# Interface mutations in a minibinder against an SRPBCC family protein

The target was an SRPBCC family protein from Actinomycetes, possibly a single domain of it. Its site comprised a helical stretch and a neighbouring loop, approached by an 88-residue helical minibinder.

Target sequence: MITVEHVAAYPAAPEAVFAVLADLERHPDWQADVLSAHVDGPVRQDATVTQVRKVMGKRAEITLTVAELVPGERLVLRTAPGTRPGVTQRYTVTADGPGSRVEFRLELDGVPKLAEHLVRAQLGKQVPLLFDRLGALVAAR

Starting binder sequence: SEEDEGETPEERERKLAAAKRFVARMKRALAKGDPDRYFDENPEAYEEFERNNQRDAERIMDSSELREIFMRALATGDWDEAERRLEQ

Structure prediction before any mutation:
Amino acid sequence: MITVEHVAAYPAAPEAVFAVLADLERHPDWQADVLSAHVDGPVRQDATVTQVRKVMGKRAEITLTVAELVPGERLVLRTAPGTRPGVTQRYTVTADGPGSRVEFRLELDGVPKLAEHLVRAQLGKQVPLLFDRLGALVAAR
Amino acid sequence: SEEDEGETPEERERKLAAAKRFVARMKRALAKGDPDRYFDENPEAYEEFERNNQRDAERIMDSSELREIFMRALATGDWDEAERRLEQ
């Protein structure tokens, strides 16, 4: 299992940052490899988001479930059971003075052993850039 | 590429050497037939593979050009193509 962690700080209040994180249909605006995202109805626990992602130059449709939602504080997205690789995305938002701290944890299960080091290294470069882009998006509101 | 701007010739040489070592290790592992099964059955061989590759993988992914070559090789399984591109 691969685990990648990232922590980012933003001048915006936690509620403002979380509103962008939880707006799942806007994930293409700050996650460069997400081409589209669709949610039927409100974002809530057990809701599903269907994403089209560009993976290694090819498009793949990926379904994620909202496994945990604590408004303003925590969002967990997880791939459907049996998906390979299995992906879990964990966001925790807390106050940091007048601003915010976001803790992110990405877990991938079922990546081939030969690929693990390259995938981990790739994500280590990509994940911080996503959170820089998130910060720019939040600031533009 | 914009990410690679400011790279010294010495840094480029170190990254290229890391990339060539990594390709050689990948090709040797693939010659085992089923590398995942081989490593599951031989955990000490996996530990050695992991130690040798950890630093090299980070160096490879710190270059946008090398990252593209290696992510393509992962997707296609064509490590001979990766080797040829490194020689250019």
């Amino acid at each position: 299992m691969i685990t990648v962690e990232h922590v980012a700080a933003y001048p915006a209040a936690p509620e403002a940052v979380f509103a962008v994180l939880a707006d799942l249909e806007r994930h293409p605006d700050w996650q460069a490899d997400v081409l589209s995202a669709h949610v039927d109805g409100p974002v809530r626990q057990d809701a599903t988001v269907t994403q089209v992602r560009k993976v290694m130059g090819k498009r793949a449709e990926i379904t994620l479930t909202v496994a945990e939602l604590v408004p303003g504080e925590r969002l967990v997205l997880r791939t459907a059971p049996g998906t390979r690789p299995g992906v879990t995305q964990r966001y925790t938002v807390t106050a940091d003075g007048p601003g915010s701290r976001v803790e992110f944890r990405l877990e991938l299960d079922g990546v081939p052993k030969l690929a693990e080091h390259l995938v981990r290294a790739q994500l280590g470069k990509q994940v911080p850039l996503l959170f820089d882009r998130l910060g720019a998006l939040v600031a533009a509101r | 590429s914009e990410e690679d701007e400011g790279e010294t010739p010495e840094e480029r040489e170190r990254k290229l050497a890391a990339a060539k070592r990594f390709v050689a290790r990948m090709k040797r592992a693939l010659a085992k037939g089923d590398p995942d099964r081989y490593f599951d059955e031989n955990p000490e061989a996996y530990e050695e593979f992991e130690r040798n590759n950890q630093r090299d993988a980070e160096r490879i992914m710190d270059s946008s050009e090398l990252r593209e070559i290696f992510m393509r090789a992962l997707a296609t399984g064509d490590w001979d193509e990766a080797e040829r591109r490194l020689e250019q």

The target helix presented nonpolar Leu114, Ala115, Leu118 and Ala121 among polar or charged Lys113, Glu116, His117, Arg120, Gln122 and Lys125, while the loop supplied Met56. All structures, gains, losses and neutral results were computed rather than measured. Each mutant was compared with its parent sequence, the best design at that point.

## 1. Leu74 to Gln

Binder Leu74, in helix 4, touched target Met56, Ala115 and Leu118. In the Gln74 mutant, the predicted hold on the target was essentially unchanged, and the parent sequence was kept. Glutamine reached the same residues, suggesting that a polar side chain of similar size could fit.

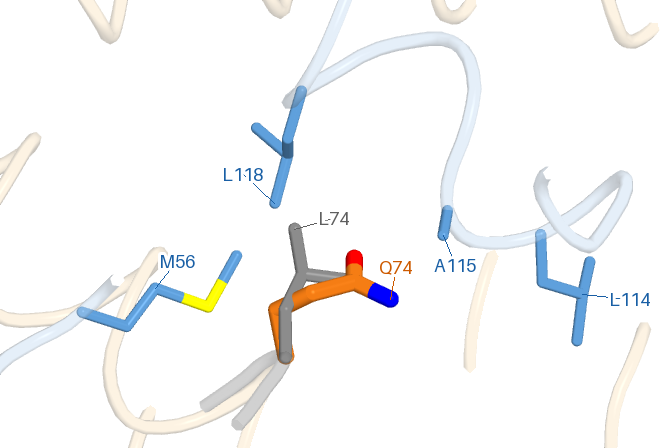
Leu74 to Gln, with the old side chain gray, the new one orange, and target Met56, Leu114, Ala115 and Leu118 blue. In every panel, a dashed line is a polar contact in that particular model; the discussion ignores those that don't recur across predictions.

## 2. Tyr46 to Arg

Binder Tyr46, in helix 3, lay against target Lys113 and hydrogen-bonded to target Glu116. The mutant's modelled grip was neither appreciably tighter nor looser, and it was set aside. Arginine brought like charge near Lys113, which lost contact with binder Asp36 and Phe39. These apparently unfavorable changes did not explain the neutral result.

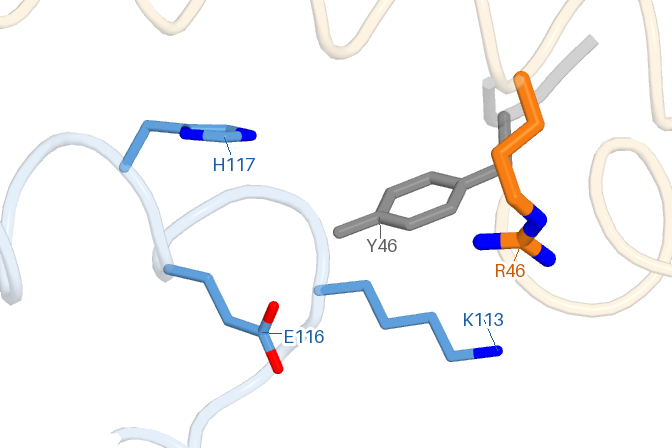
Tyr46 to Arg, with target Lys113, Glu116 and His117.

## 3. Met61 to Ser

Binder Met61, in helix 3, spanned target Leu118, Ala121 and Gln122. Carrying Ser61, the binder was impaired in predicted binding, and the parent sequence stood. The complex could not be modelled reliably, but serine was probably too short to cover that surface.

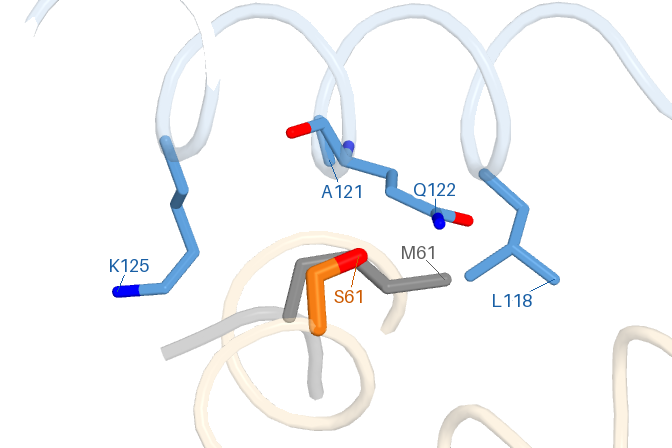
Met61 to Ser, with target Leu118, Ala121, Gln122 and Lys125.

## 4. Glu50 to Arg and Ile60 to Phe

In binder helix 3, Glu50 touched target His117 and Ile60 touched target Leu118. The double mutant was predicted to bind worse and was dropped. Its placement was uncertain, and this comparison could not separate the two mutations.

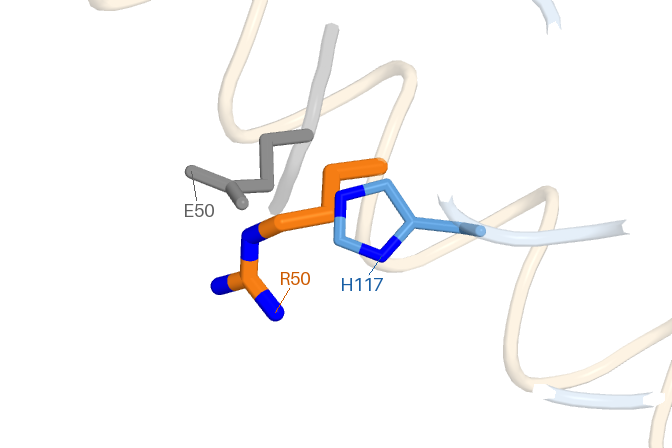
Glu50 to Arg, with target His117.

## 5. Phe70 to Ile

Binder Phe70, in helix 4, rested against target Leu118. In the Ile70 mutant, the computed hold was weaker, so phenylalanine stayed. No dependable structure emerged, although the shorter, branched isoleucine may have left a gap beside Leu118.

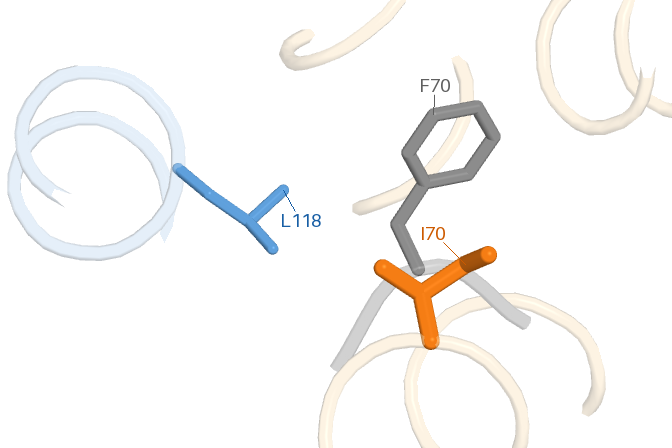
Phe70 to Ile, with target Leu118.

## 6. Leu74 to Phe

Binder Leu74 still met target Met56, Ala115 and Leu118. The Phe74 mutant's predicted grip was looser, and leucine was retained. Its contacts could not be assigned with confidence. Since glutamine had been tolerated, the ring's bulk or rigidity was a plausible cause.

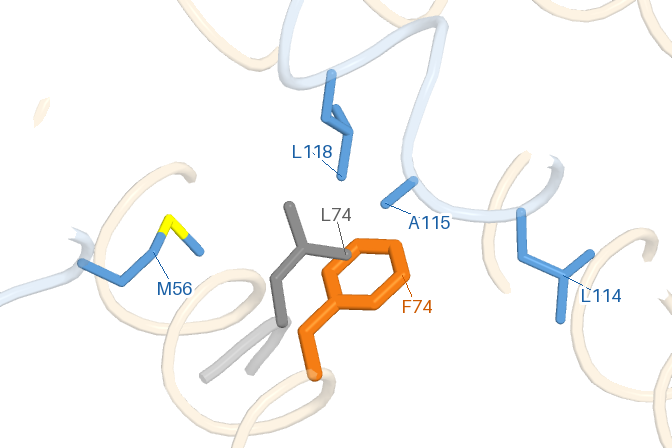
Leu74 to Phe, with target Met56, Leu114, Ala115 and Leu118.

## 7. Met26 to Gln

Binder Met26, in helix 1, leaned on target Leu114. Carrying Gln26, the binder was improved in predicted binding and became the parent sequence. Glutamine preserved the contact and added a hydrogen bond to the Leu114 backbone. Its amide probably helped anchor the start of the target helix while offering much of methionine's reach.

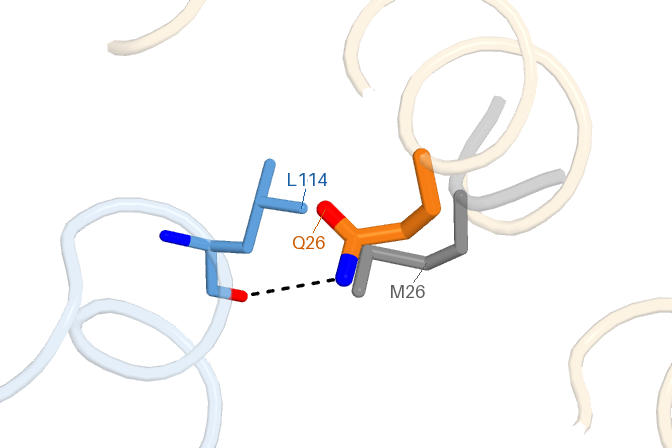
Met26 to Gln, with target Leu114.

## 8. Met71 to Phe

Binder Met71, in helix 4, contacted target Met56. The Phe71 mutant was expected to bind about as well and was not adopted. The ring touched both Met56 and target Gln122, suggesting room for extra bulk but little benefit from it.

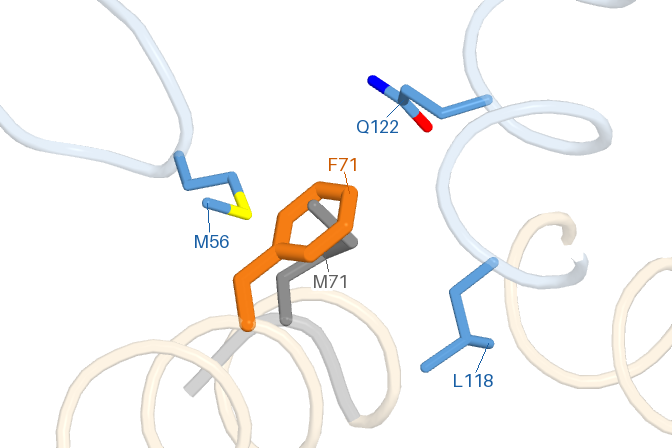
Met71 to Phe, with target Met56, Leu118 and Gln122.

## 9. Phe39 to Val

Binder Phe39, in helix 2, lay alongside target Lys113. In the Val39 mutant, the modelled hold was weaker, and the mutation was discarded. Valine scarcely reached Lys113, which lost its backbone hydrogen bond with binder Asp36 and its salt bridge with binder Asp40. Binder Tyr46 also lost its bond to target Glu116. The Phe39 ring may therefore have supported the surrounding polar contacts.

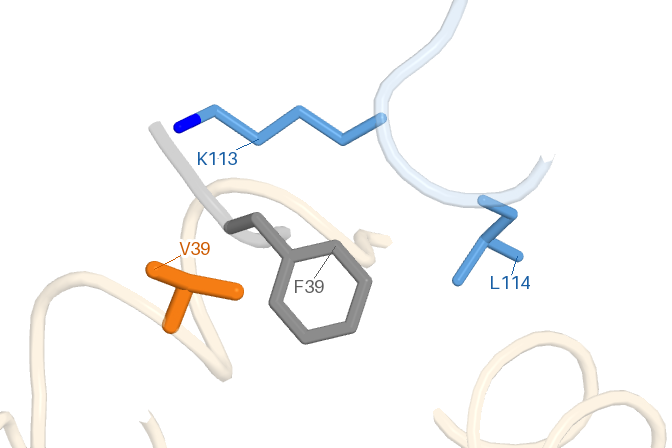
Phe39 to Val, with target Lys113 and Leu114.

## 10. Leu74 to Phe in the Gln26 background

In this parent sequence, binder Leu74 touched target Ala115 and Leu118. The Phe74 mutant's computed grip was far looser, and leucine again stayed. Phenylalanine kept these neighbours and added target Leu114, so lost contacts did not explain the drop. A poor steric fit remained plausible.

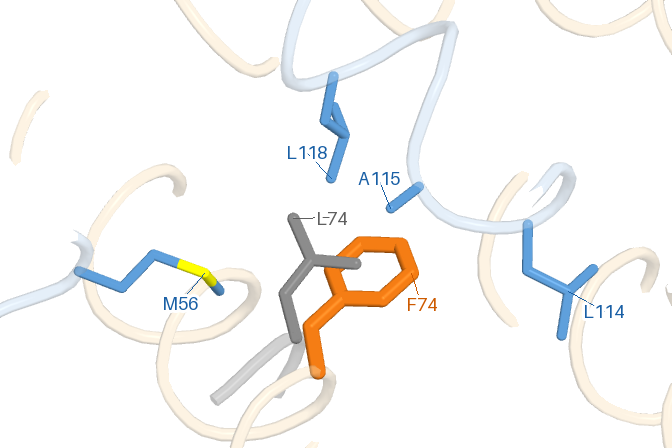
Leu74 to Phe, with target Met56, Leu114, Ala115 and Leu118.

## 11. Ile60 to Phe

Binder Ile60, adjoining target Leu118, was now mutated alone. Carrying Phe60, the binder was impaired in predicted binding and was not pursued. The ring still met Leu118, but binder Ala57 parted from target His117 and Leu118, and binder Glu50 neared the like-charged target Glu116. The larger residue may have shifted helix 3 against the target.

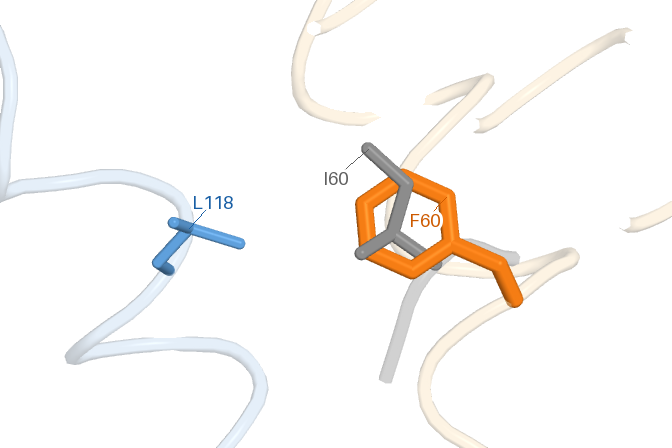
Ile60 to Phe, with target Leu118.

## 12. Tyr46 to Phe

Binder Tyr46 still contacted target Lys113 and hydrogen-bonded to target Glu116. The Phe46 mutant was predicted to bind worse, leaving the parent sequence in place. The Lys113 contact survived without the hydrogen bond, binder Phe49 left target His117, and binder Glu50 approached Glu116. Arginine had lost the same bond without penalty, so altered local packing may have mattered more.

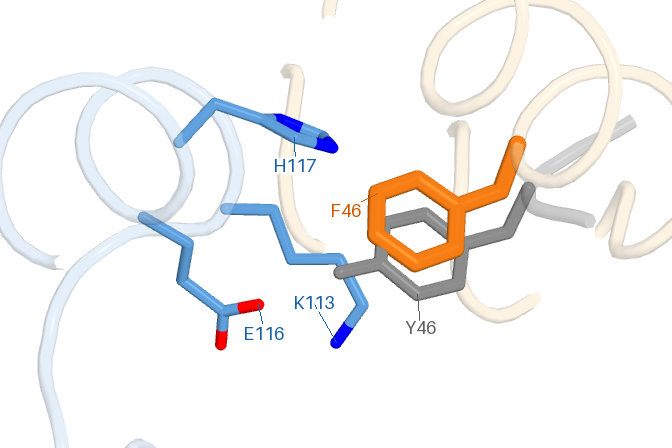
Tyr46 to Phe, with target Lys113, Glu116 and His117.

## 13. Tyr46 to Trp and Glu68 to Asp

Binder Tyr46 engaged target Lys113 and Glu116, whereas Glu68, in binder helix 4, had no lasting target contact. In the double mutant, the predicted hold was stronger, and both mutations were carried forward. Tryptophan lacked the hydrogen bond but covered target Lys113, Glu116 and His117, while Asp68 remained unengaged. The gain came despite binder Glu50 nearing Glu116. The broader ring was a plausible contributor, but neither mutation was tested alone.

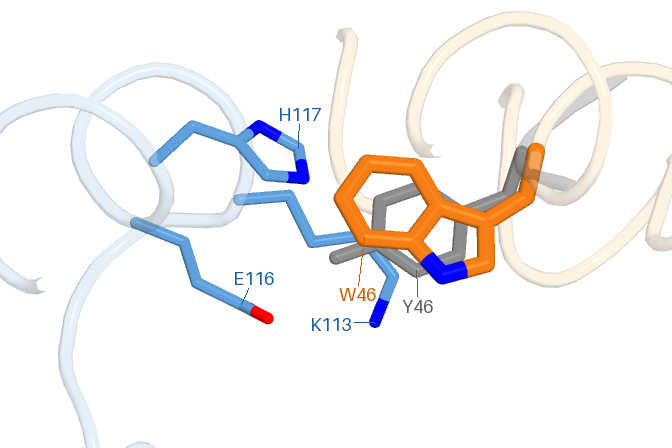
Tyr46 to Trp, with target Lys113, Glu116 and His117.

## 14. Asn53 to His

Binder Asn53, in helix 3, sat against target His117. The His53 mutant's modelled grip was tighter, making it the parent sequence. Histidine kept that contact, while binder Gln54 gained a hydrogen bond to the His117 backbone and contact with target Arg120. Binder Glu3 formed a salt bridge with target Lys125, although binder Gln26, Trp46 and Leu74 each lost some packing. The benefit may thus have come indirectly, through repositioned neighbours.

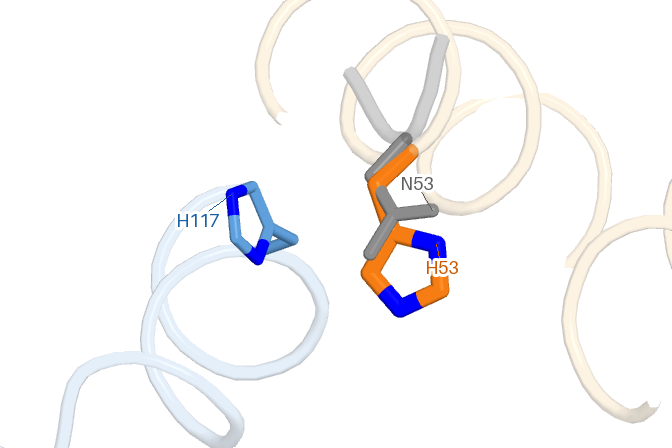
Asn53 to His, with target His117.

## 15. Gln54 to Trp

Binder Gln54, in helix 3, touched target His117 and Arg120, hydrogen-bonding to Arg120 and the His117 backbone. Carrying Trp54, the binder was greatly impaired in predicted binding, and glutamine was kept. Tryptophan lay against target Arg120 and Ala121 without those bonds, and binder Ala57 lost target Leu118. Aromatic surface apparently could not replace the well-placed amide.

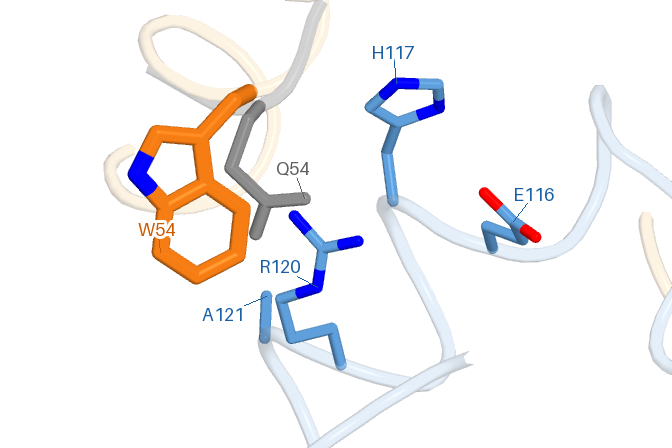
Gln54 to Trp, with target Glu116, His117, Arg120 and Ala121.

## 16. Glu58 to Asp

Binder Glu58, in helix 3, only grazed target Ala121. The Asp58 mutant was computed to bind about as well and was not retained. Aspartate was equally peripheral and preserved the charge, which probably explained the neutral result.

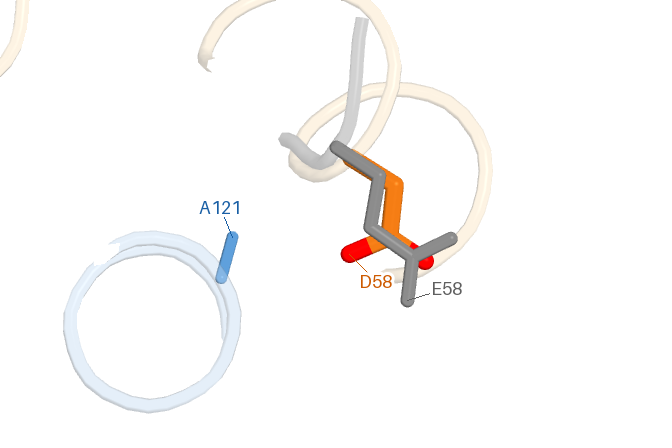
Glu58 to Asp, with target Ala121.

## Final design and target preferences

The best design carried Met26 to Gln, Tyr46 to Trp, Asn53 to His and Glu68 to Asp. It was predicted to bind far better than the starting design, with a confidently modelled interface.

Final binder sequence: SEEDEGETPEERERKLAAAKRFVARQKRALAKGDPDRYFDENPEAWEEFERNHQRDAERIMDSSELRDIFMRALATGDWDEAERRLEQ

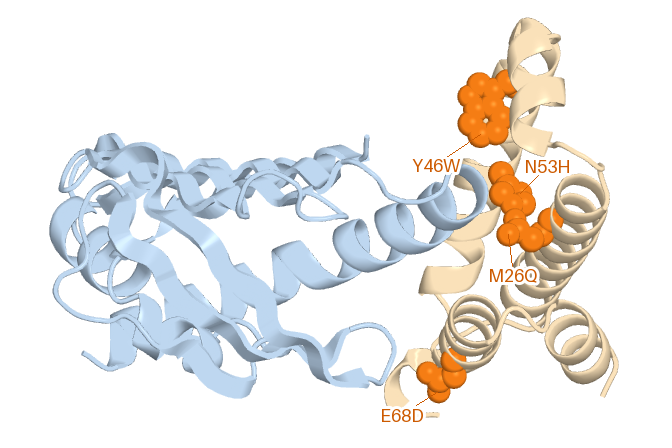
The final complex, with the target pale blue, the binder pale orange and side chains differing from the start as orange spheres.

The predictions favored a closely fitted nonpolar surface around target Leu118 and Ala115, built from binder Ile60, Met61, Phe70 and a leucine-sized residue at position 74. They also favored binder amides at positions 26 and 54, hydrogen-bonded to the target backbone at Leu114 and His117. Beside target Lys113 and His117, they preferred the rings of binder Phe39 and His53, along with Trp46, which was assessed only together with Asp68. Binder Asp40 and Glu3 paired with target Lys113 and Lys125, but were never mutated.

In the binder, the predictions disfavored phenylalanine at positions 46, 60 and 74, tryptophan at 54, and the smaller residues tried at 39, 61 and 70. Binder positions 58 and 71 tolerated the conservative mutations tested, without a predicted gain.